# Antibody Fv replacements against the antitoxin RelB

An arginine projecting from a helix of the bacterial addiction module antitoxin RelB marks this binding site. The starting antibody Fv meets it with both a salt bridge and nonpolar packing.

Target sequence: MGMRYVISLHHIVTTRDIPKLDAFWRHTIRDGIREKLASKPELYGKPLRNTLKGCWGLRVGDYRVIYKIETSSVRIIAVIHRSRGYGEVASRV

Starting Fv: VH: QVQLVQSGAEVKKPGASVKVSCKASGYTFTNYDINWVRQAPGQGLEWMGEILPELFPPYYDEKFQGRVTMTRDTSISTAYMELSRLRSDDTAVYYCAREKVGDGKYFEYWGQGTTVTVSS VL: DIQMTQSPSFLSASVGDRVTITCRASQSRSEYSAWYQQKPEKAPKRLIYKATTLQSGVPSRFSGSGSGTEFTLTISSLQPEDFATYYCQQPLGKSLTFGQGTKLEIK

Predicted structure:
């Protein structure tokens, strides 16, 4: 039954973005990815523009999950606080 | 109904290692984190770390970094916590615990605890 | 990480008393706390989460509040089964932190 997307993470997400989160937000963001992006990534997220055109953003509290939607997978590019700009994220695309 | 059933009591000498198991039932094991919390005799609760499903790496409290390893075997719905280079002050009851969906990082479900005694 | 200081460490009270236990966090975290009850040789039982949300099945004499750096657990009319040790917890910080506990004893 292939109705759900396979989730993958950019290596900087696992080595930098996630380890610096508070425990509450590690849990909450992981739940958001699994419940929303694995099922309906186009419904729950919003398309991004400019240097991140082709990427999507999901809001989870004060954080944004930046991702790309592929044929059968969703690739997580970044997890950033909403106060940060998207500049660093572009290098991960 | 969610259940977390832990392995039995252990007696160890200083310098040894211990590996505690936590077998889960009543839910999809890979959907939820497993947290490890210990309690020394007459003392409070101390969070040791978490193991998340495949997406996110485990996270260990700095006090245990380098001595603790948290793993899981999804084929038998079991999480493990291994603590190495044991000292007498590692004598404690070790709990596994899990949050409920939507509640946040607050533990509704706890294992029964595993007593680990470190003595010469 | 966030430090938690719980007071009092011991509390002696009678059935029917109103009891308040306080946790203070090193940073403002008013909406992010939980309270647990633990009886001897048993795992902790969650009473309150998100500062004020009562766990299903927990009697309404238990209530929680949070303001700035302070979180409180109140038992409005103490019952015999309430004599236990109580812990606050908050999940903000890279690690979870618990208060050191309050042992509530019968007078």
């Amino acid at each position: 039954m292939g109705m759900r997307y396979v989730i993958s993470l950019h290596h900087i997400v696992t080595t930098r973005d996630i380890p610096k989160l508070d425990a509450f937000w590690r849990h909450t963001i992981r739940d958001g990815i699994r419940e929303k992006l694995a099922s309906k990534p186009e419904l729950y997220g919003k398309p991004l523009r400019n240097t991140l055109k082709g990427c999507w953003g999901l809001r989870v509290g004060d954080y944004r999950v930046i991702y790309k939607i592929e044929t059968s997978s969703v690739r997580i590019i970044a997890v950033i606080h909403r106060s940060r700009g998207y500049g660093e994220v572009a290098s991960r695309v | 109904q969610v259940q977390l059933v832990q392995s039995g009591a252990e007696v160890k000498k200083p310098g040894a290692s211990v590996k505690v198991s936590c077998k889960a039932s009543g839910y999809t094991f890979t959907n939820y984190d497993i947290n490890w919390v210990r309690q020394a005799p007459g003392q409070g609760l101390e969070w040791m770390g978490e193991i998340l499903p495949e997406l996110f790496p485990p996270y260990y409290d700095e006090k245990f970094q380098g001595r603790v390893t948290m793993t899981r075997d999804t084929s038998i719905s079991t999480a493990y916590m291994e603590l190495s280079r044991l000292r007498s002050d590692d004598t404690a009851v070790y709990y596994c615990a899990r949050e409920k969906v939507g509640d946040g990082k607050y533990f509704e479900y706890w294992g029964q605890g595993t007593t680990v005694t470190v003595s010469s | 990480d966030i430090q938690m200081t719980q007071s009092p460490s011991f509390l002696s009270a009678s059935v029917g008393d109103r009891v308040t236990i306080t946790c203070r966090a090193s940073q403002s975290r008013s909406e992010y706390s939980a309270w647990y009850q633990q009886k001897p040789e048993k795992a902790p039982k969650r009473l309150i989460y998100k500062a004020t949300t009562l766990q299903s099945g927990v009697p309404s004499r238990f209530s929680g509040s949070g303001s700035g750096t302070e979180f409180t657990l109140t038992i409005s009319s103490l019952q015999p089964e309430d004599f236990a040790t109580y812990y606050c917890q908050q999940p903000l910080g890279k690690s979870l932190t618990f208060g050191q506990g309050t042992k509530l004893e019968i007078k």

That arginine is target Arg30. Numbering is sequential along each chain rather than by an antibody scheme. All structures and binding outcomes are computed, and none has been measured. Each mutant is made from the running best, initially the starting Fv.

## Heavy-chain Asn31 to Phe

With Asn31 to Phe in place, the binder is predicted to match the running best. This CDR-H1 residue still lies against target Arg34 and adds a backbone hydrogen bond to it, without evident benefit. Asn stays.

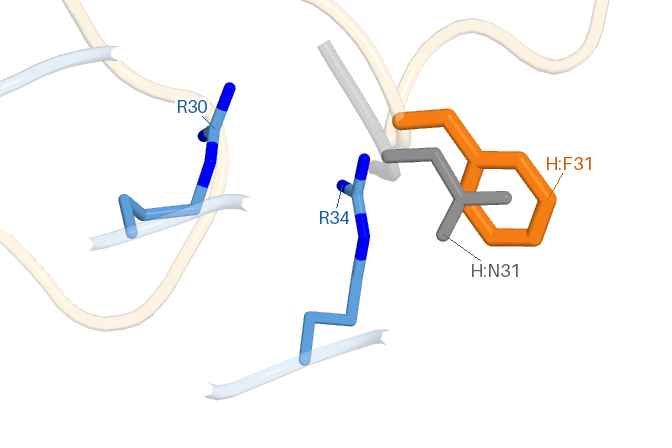
Heavy-chain Asn31 (old side chain, gray) to Phe (new, orange), with target Arg30 and Arg34 (blue). Only one of the repeated predictions is pictured each time, with dashes for its possible hydrogen bonds; some don't hold up in repeat predictions, and the text doesn't count them.

## Heavy-chain Leu55 to Pro

When Leu55 to Pro is applied, predicted binding strengthens. In CDR-H2, Leu touches target Ile7, whereas Pro reaches both Ile7 and Leu9. The compact ring may seat the loop better against this hydrophobic strand. Pro is carried forward.

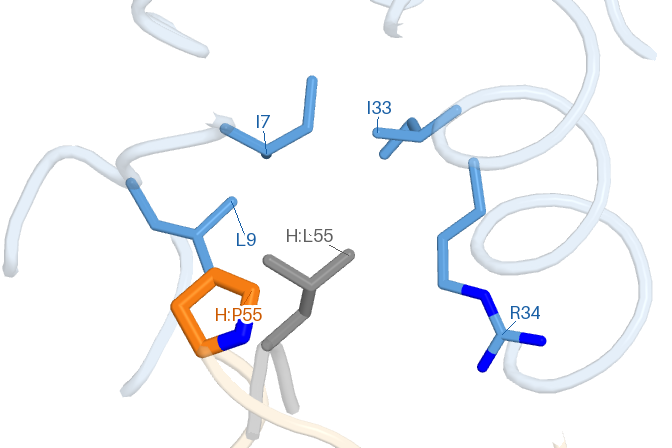
Heavy-chain Leu55 to Pro, with target Ile7, Leu9, Ile33 and Arg34.

## Heavy-chain Pro55 to Met

If Pro55 is changed to Met, modelled binding goes down. Met keeps target Ile7 but trades Leu9 for Arg34, suggesting that shape matters here as well as hydrophobicity. Pro stays.

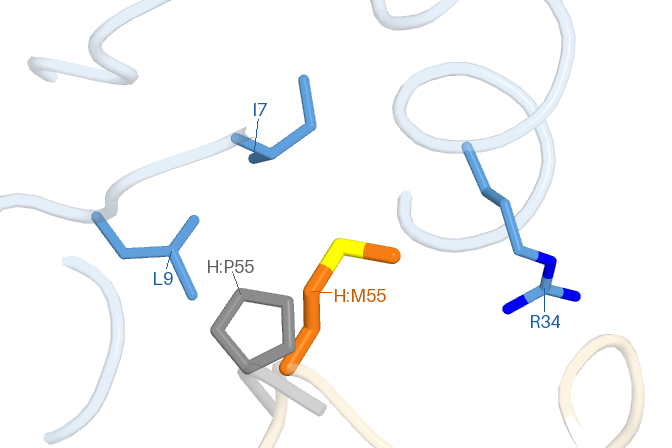
Heavy-chain Pro55 to Met, with target Ile7, Leu9 and Arg34.

## Heavy-chain Pro53 to Tyr and Gly104 to His; light-chain Leu92 to Asn

According to the structural model, these replacements leave binding essentially unaffected. Tyr53 hydrogen-bonds to target Arg34, and His104 meets target Phe24 and hydrogen-bonds to Thr28, but Asn92 gives up leucine's contact with Phe24. Gains and losses may cancel, and none of the three is kept.

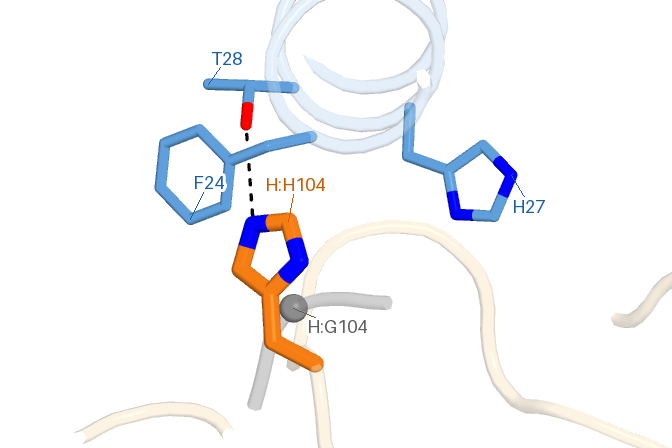
Heavy-chain Gly104 to His, with target Phe24, His27 and Thr28.

## Heavy-chain Pro57 to Thr

When Pro57 to Thr is introduced into the running best, predicted binding declines. Pro rests against target Thr14, which the new side chain only grazes. The ring probably supplies both packing and CDR-H2 rigidity, and it is retained.

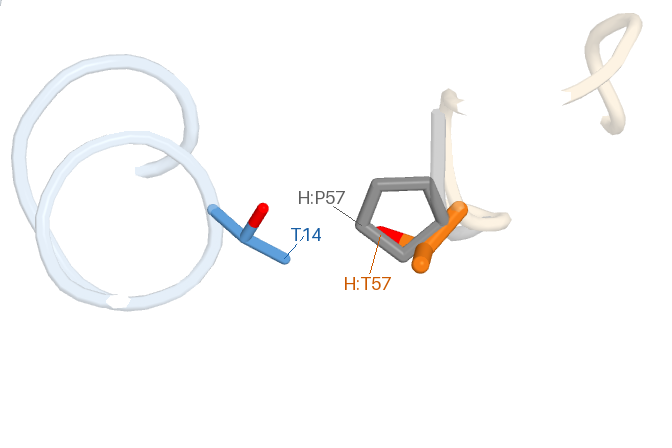
Heavy-chain Pro57 to Thr, with target Thr14.

## Heavy-chain Tyr59 to Arg

Against the running best, Tyr59 to Arg loses heavily on predicted binding. Both side chains lie against target Pro19 and Arg26, but the replacement brings its own positive charge close to Arg26. Repulsion is the likely cost, and Tyr stays.

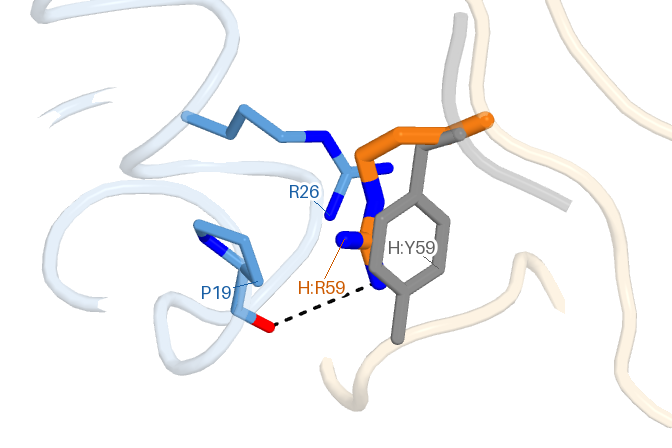
Heavy-chain Tyr59 to Arg, with target Pro19 and Arg26.

## Heavy-chain Leu52 to Glu

With Leu52 to Glu in place, the binder is expected to fall far short of the running best. Leu, in CDR-H2, leans on target Arg30. Although Glu might seem a natural partner for arginine, the mutant cannot be placed reliably on the target, so lost nonpolar packing is only a possible explanation. Leu stays.

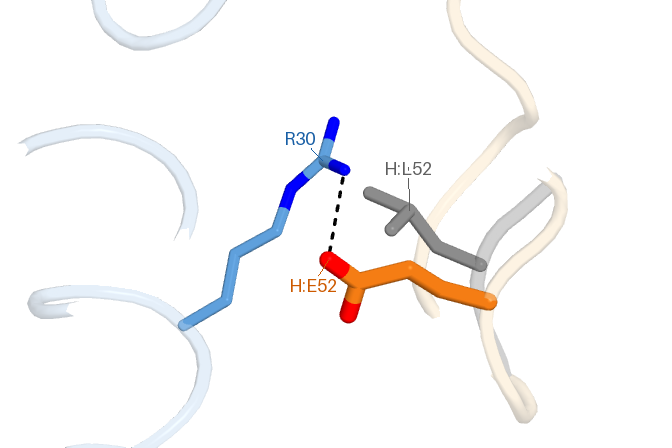
Heavy-chain Leu52 to Glu, with target Arg30.

## Heavy-chain Pro57 to Gly and Gly104 to Ala; light-chain Lys94 to Ser

When these replacements are applied, computed binding weakens sharply. Beforehand, Pro57 touches target Thr14, Gly104 skims target Phe24 and His27, and Lys94 contacts target Lys20 and Arg26. The mutant's pose is too uncertain to interpret, and no single replacement can be blamed. All are discarded.

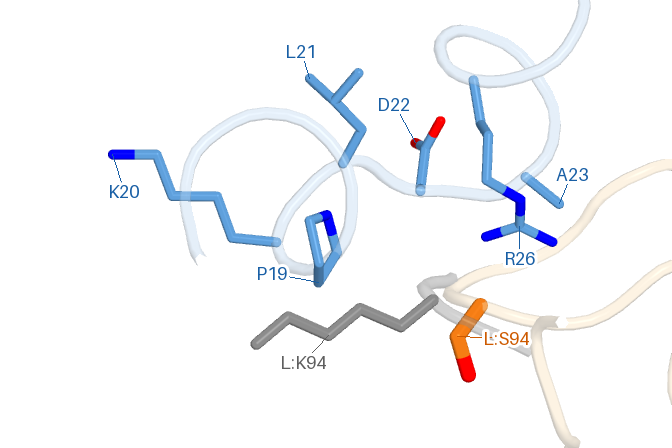
Light-chain Lys94 to Ser, with target Pro19 through Ala23 and Arg26.

## Heavy-chain Gly104 to Tyr; light-chain Gly93 to Tyr and Lys94 to Trp

If these replacements are made, predicted binding goes down steeply. Tyr104 gains contacts with target Phe24 and Thr28, Trp94 shifts from target Lys20 to Asp22, and both light-chain positions keep their backbone hydrogen bonds. Other CDR-H3 residues lose packing against target Phe24 and His27. The added bulk may disturb the loops, but the contacts do not explain so large a drop. The set is dropped.

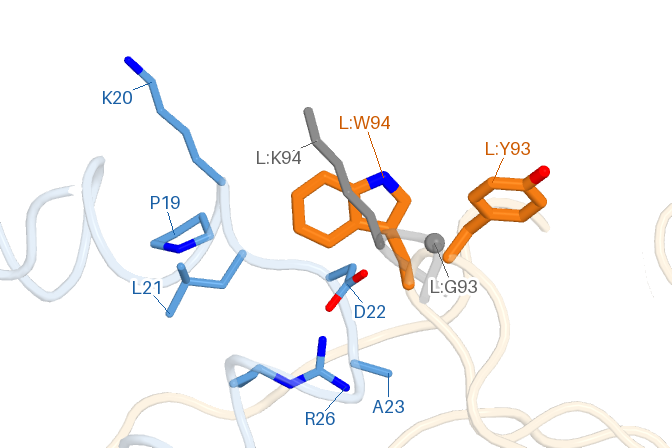
Light-chain Lys94 to Trp and Gly93 to Tyr, with target Pro19 through Ala23 and Arg26.

## Heavy-chain Pro57 to Asn, Gly104 to Arg and Lys105 to Val

According to the structural model, this combination decreases binding. Arg104 gains a salt bridge with target Asp31 and a hydrogen bond to Thr28, but Asn57 and Val105 scarcely reach target Thr14 and His27, respectively. The lost packing may outweigh the new polar contacts. The running best stands.

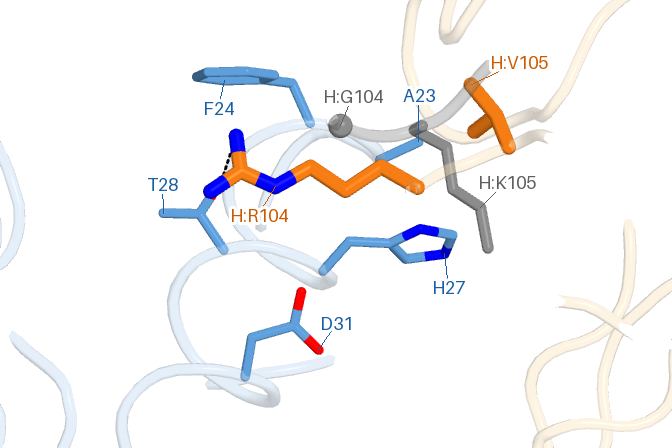
Heavy-chain Gly104 to Arg and Lys105 to Val, with target Ala23, Phe24, His27, Thr28 and Asp31.

## Heavy-chain Asp33 to Gly and Pro53 to Val; light-chain Tyr32 to His

When these replacements are introduced, modelled binding holds about steady. Gly33 forfeits the salt bridge to target Arg30, while Val53 and His32 preserve packing against target Arg34 and Phe24, respectively. Either the bridge contributes little or new contacts elsewhere compensate. None is kept.

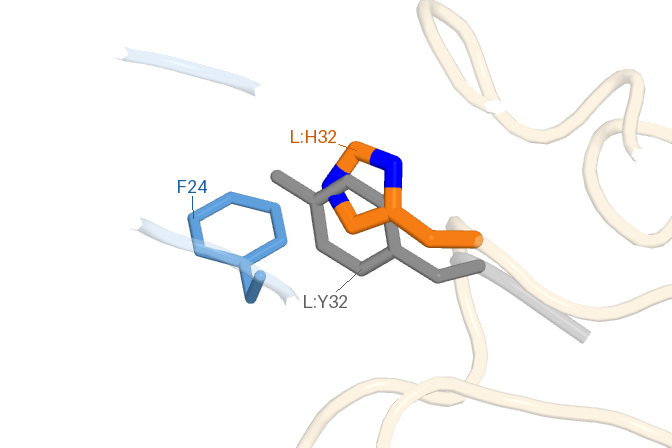
Light-chain Tyr32 to His near target Phe24, with the old binder laid onto the new pose.

## Heavy-chain Tyr32 to Lys, Glu99 to Met and Tyr106 to Leu

Against the running best, this mutant likely ties on predicted binding. Met99 touches target His27 as Glu does, Lys32 loses a marginal contact with target Arg34, and Leu106 leaves target Phe24. Light-chain Arg29 now reaches Phe24, perhaps compensating. The running best is unchanged.

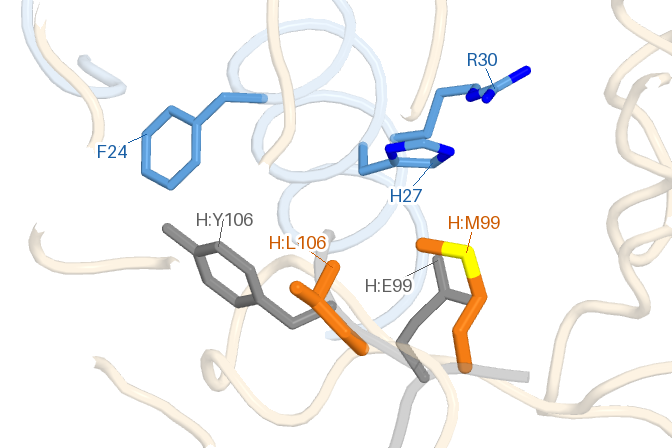
Heavy-chain Glu99 to Met and Tyr106 to Leu, with target Phe24, His27 and Arg30.

## Light-chain Tyr32 to Ser

With Tyr32 to Ser in place, the modelled binder appears to match the running best. This CDR-L1 position loses target Phe24, while heavy-chain Glu50 and light-chain Leu96 gain contacts with target His27. The tyrosine ring seems dispensable, but Ser offers no advantage and is not kept.

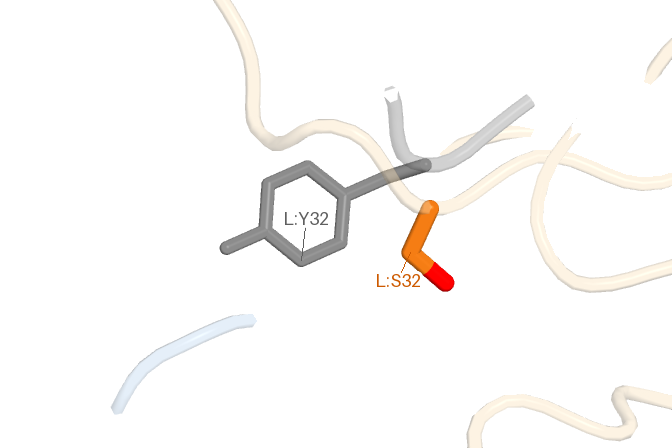
Light-chain Tyr32 to Ser, with the old binder laid onto the new pose.

## Heavy-chain Lys105 to Phe

When Lys105 to Phe is applied, binding is expected to strengthen. Lys, in CDR-H3, touches only target His27, whereas Phe lies against both Phe24 and His27. An aromatic side chain plausibly suits these rings, which sit a helical turn apart. Phe is carried forward.

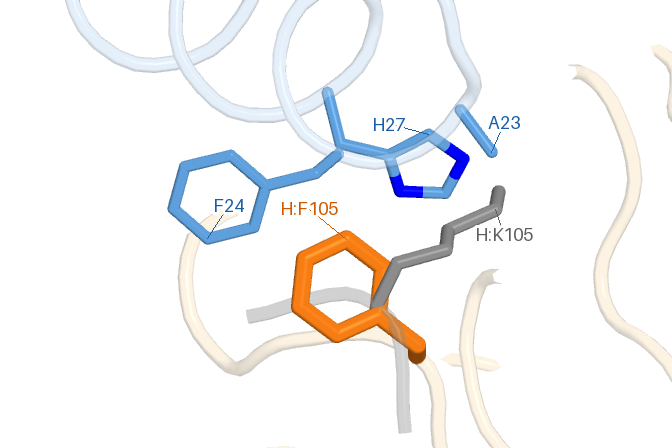
Heavy-chain Lys105 to Phe, with target Ala23, Phe24 and His27.

## Heavy-chain Glu99 to Ala and Glu108 to Asp; light-chain Arg29 to Leu

If these replacements are made, predicted binding goes up. Ala99 loses a hydrogen bond to target His27, and Leu29 loses a salt bridge with target Asp22 and packing against Phe24. Heavy-chain position 108 has no stable contact either way. Light-chain Leu92 and Lys94 pick up target Phe24 and Asp22, respectively, but the contacts do not clearly explain the gain. All three replacements are carried forward together.

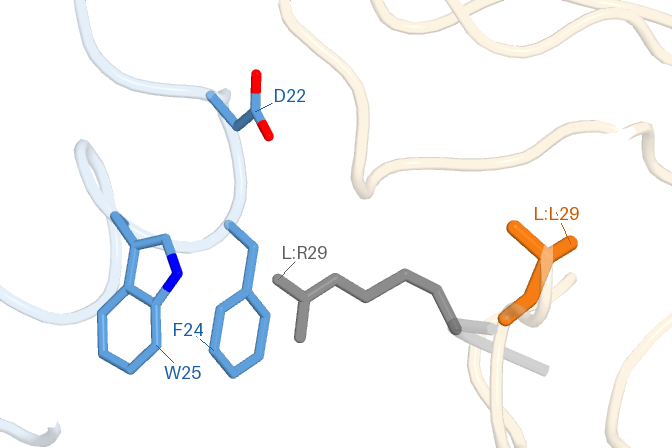
Light-chain Arg29 to Leu, with target Asp22, Phe24 and Trp25.

## Heavy-chain Pro55 to Glu

According to the structural model, Pro55 to Glu greatly decreases binding. Packing against target Ile7 and Leu9 nearly vanishes, and heavy-chain Phe56 loses target Arg34. A carboxylate is probably ill suited to this hydrophobic patch. Pro stays.

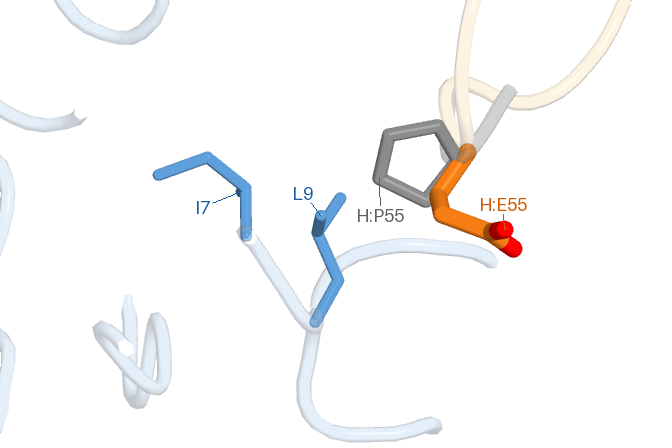
Heavy-chain Pro55 to Glu, with target Ile7 and Leu9.

## The final design and the site's preferences

The overall best combines heavy-chain Leu55 to Pro, Glu99 to Ala, Lys105 to Phe and Glu108 to Asp with light-chain Arg29 to Leu. It is predicted to bind far better than the start, through a confidently modelled interface.

Final Fv: VH: QVQLVQSGAEVKKPGASVKVSCKASGYTFTNYDINWVRQAPGQGLEWMGEILPEPFPPYYDEKFQGRVTMTRDTSISTAYMELSRLRSDDTAVYYCARAKVGDGFYFDYWGQGTTVTVSS VL: DIQMTQSPSFLSASVGDRVTITCRASQSLSEYSAWYQQKPEKAPKRLIYKATTLQSGVPSRFSGSGSGTEFTLTISSLQPEDFATYYCQQPLGKSLTFGQGTKLEIK

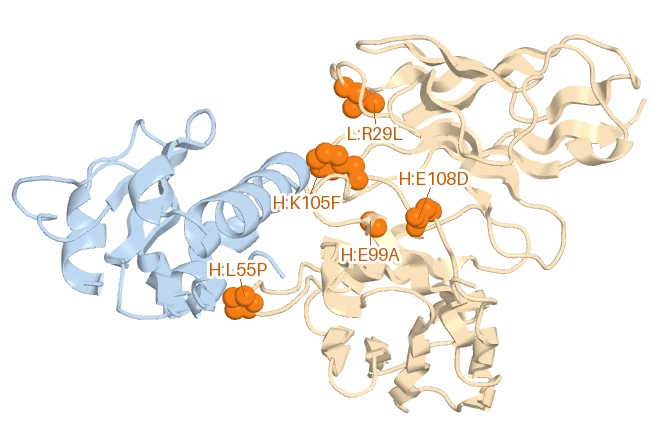
The final complex, with the target pale blue, the binder pale orange and side chains that differ from the start as orange spheres.

The predictions favor a largely nonpolar heavy-chain CDR-H2 face: Leu52 against target Arg30, Pro55 against target Ile7 and Leu9, Pro57 against target Thr14 and Ile18, and Tyr59 against target Pro19 and Arg26. They also favor an aromatic ring at heavy-chain position 105, spanning target Phe24 and His27.

Heavy-chain Phe56 adds broad packing and heavy-chain Glu50 pairs with target Arg26, although neither is varied here. Light-chain Gly93 and Lys94 supply backbone hydrogen bonds and are best left alone, since the combinations altering them fare very poorly. Heavy-chain positions 31, 33 and 53 and light-chain position 32 appear tolerant.

The predictions disfavor acidic residues at heavy-chain positions 52 and 55, positive charge at 59, and loss of proline at 55 or 57. Despite its arginines, this site appears to reward closely fitted nonpolar side chains more than added charge.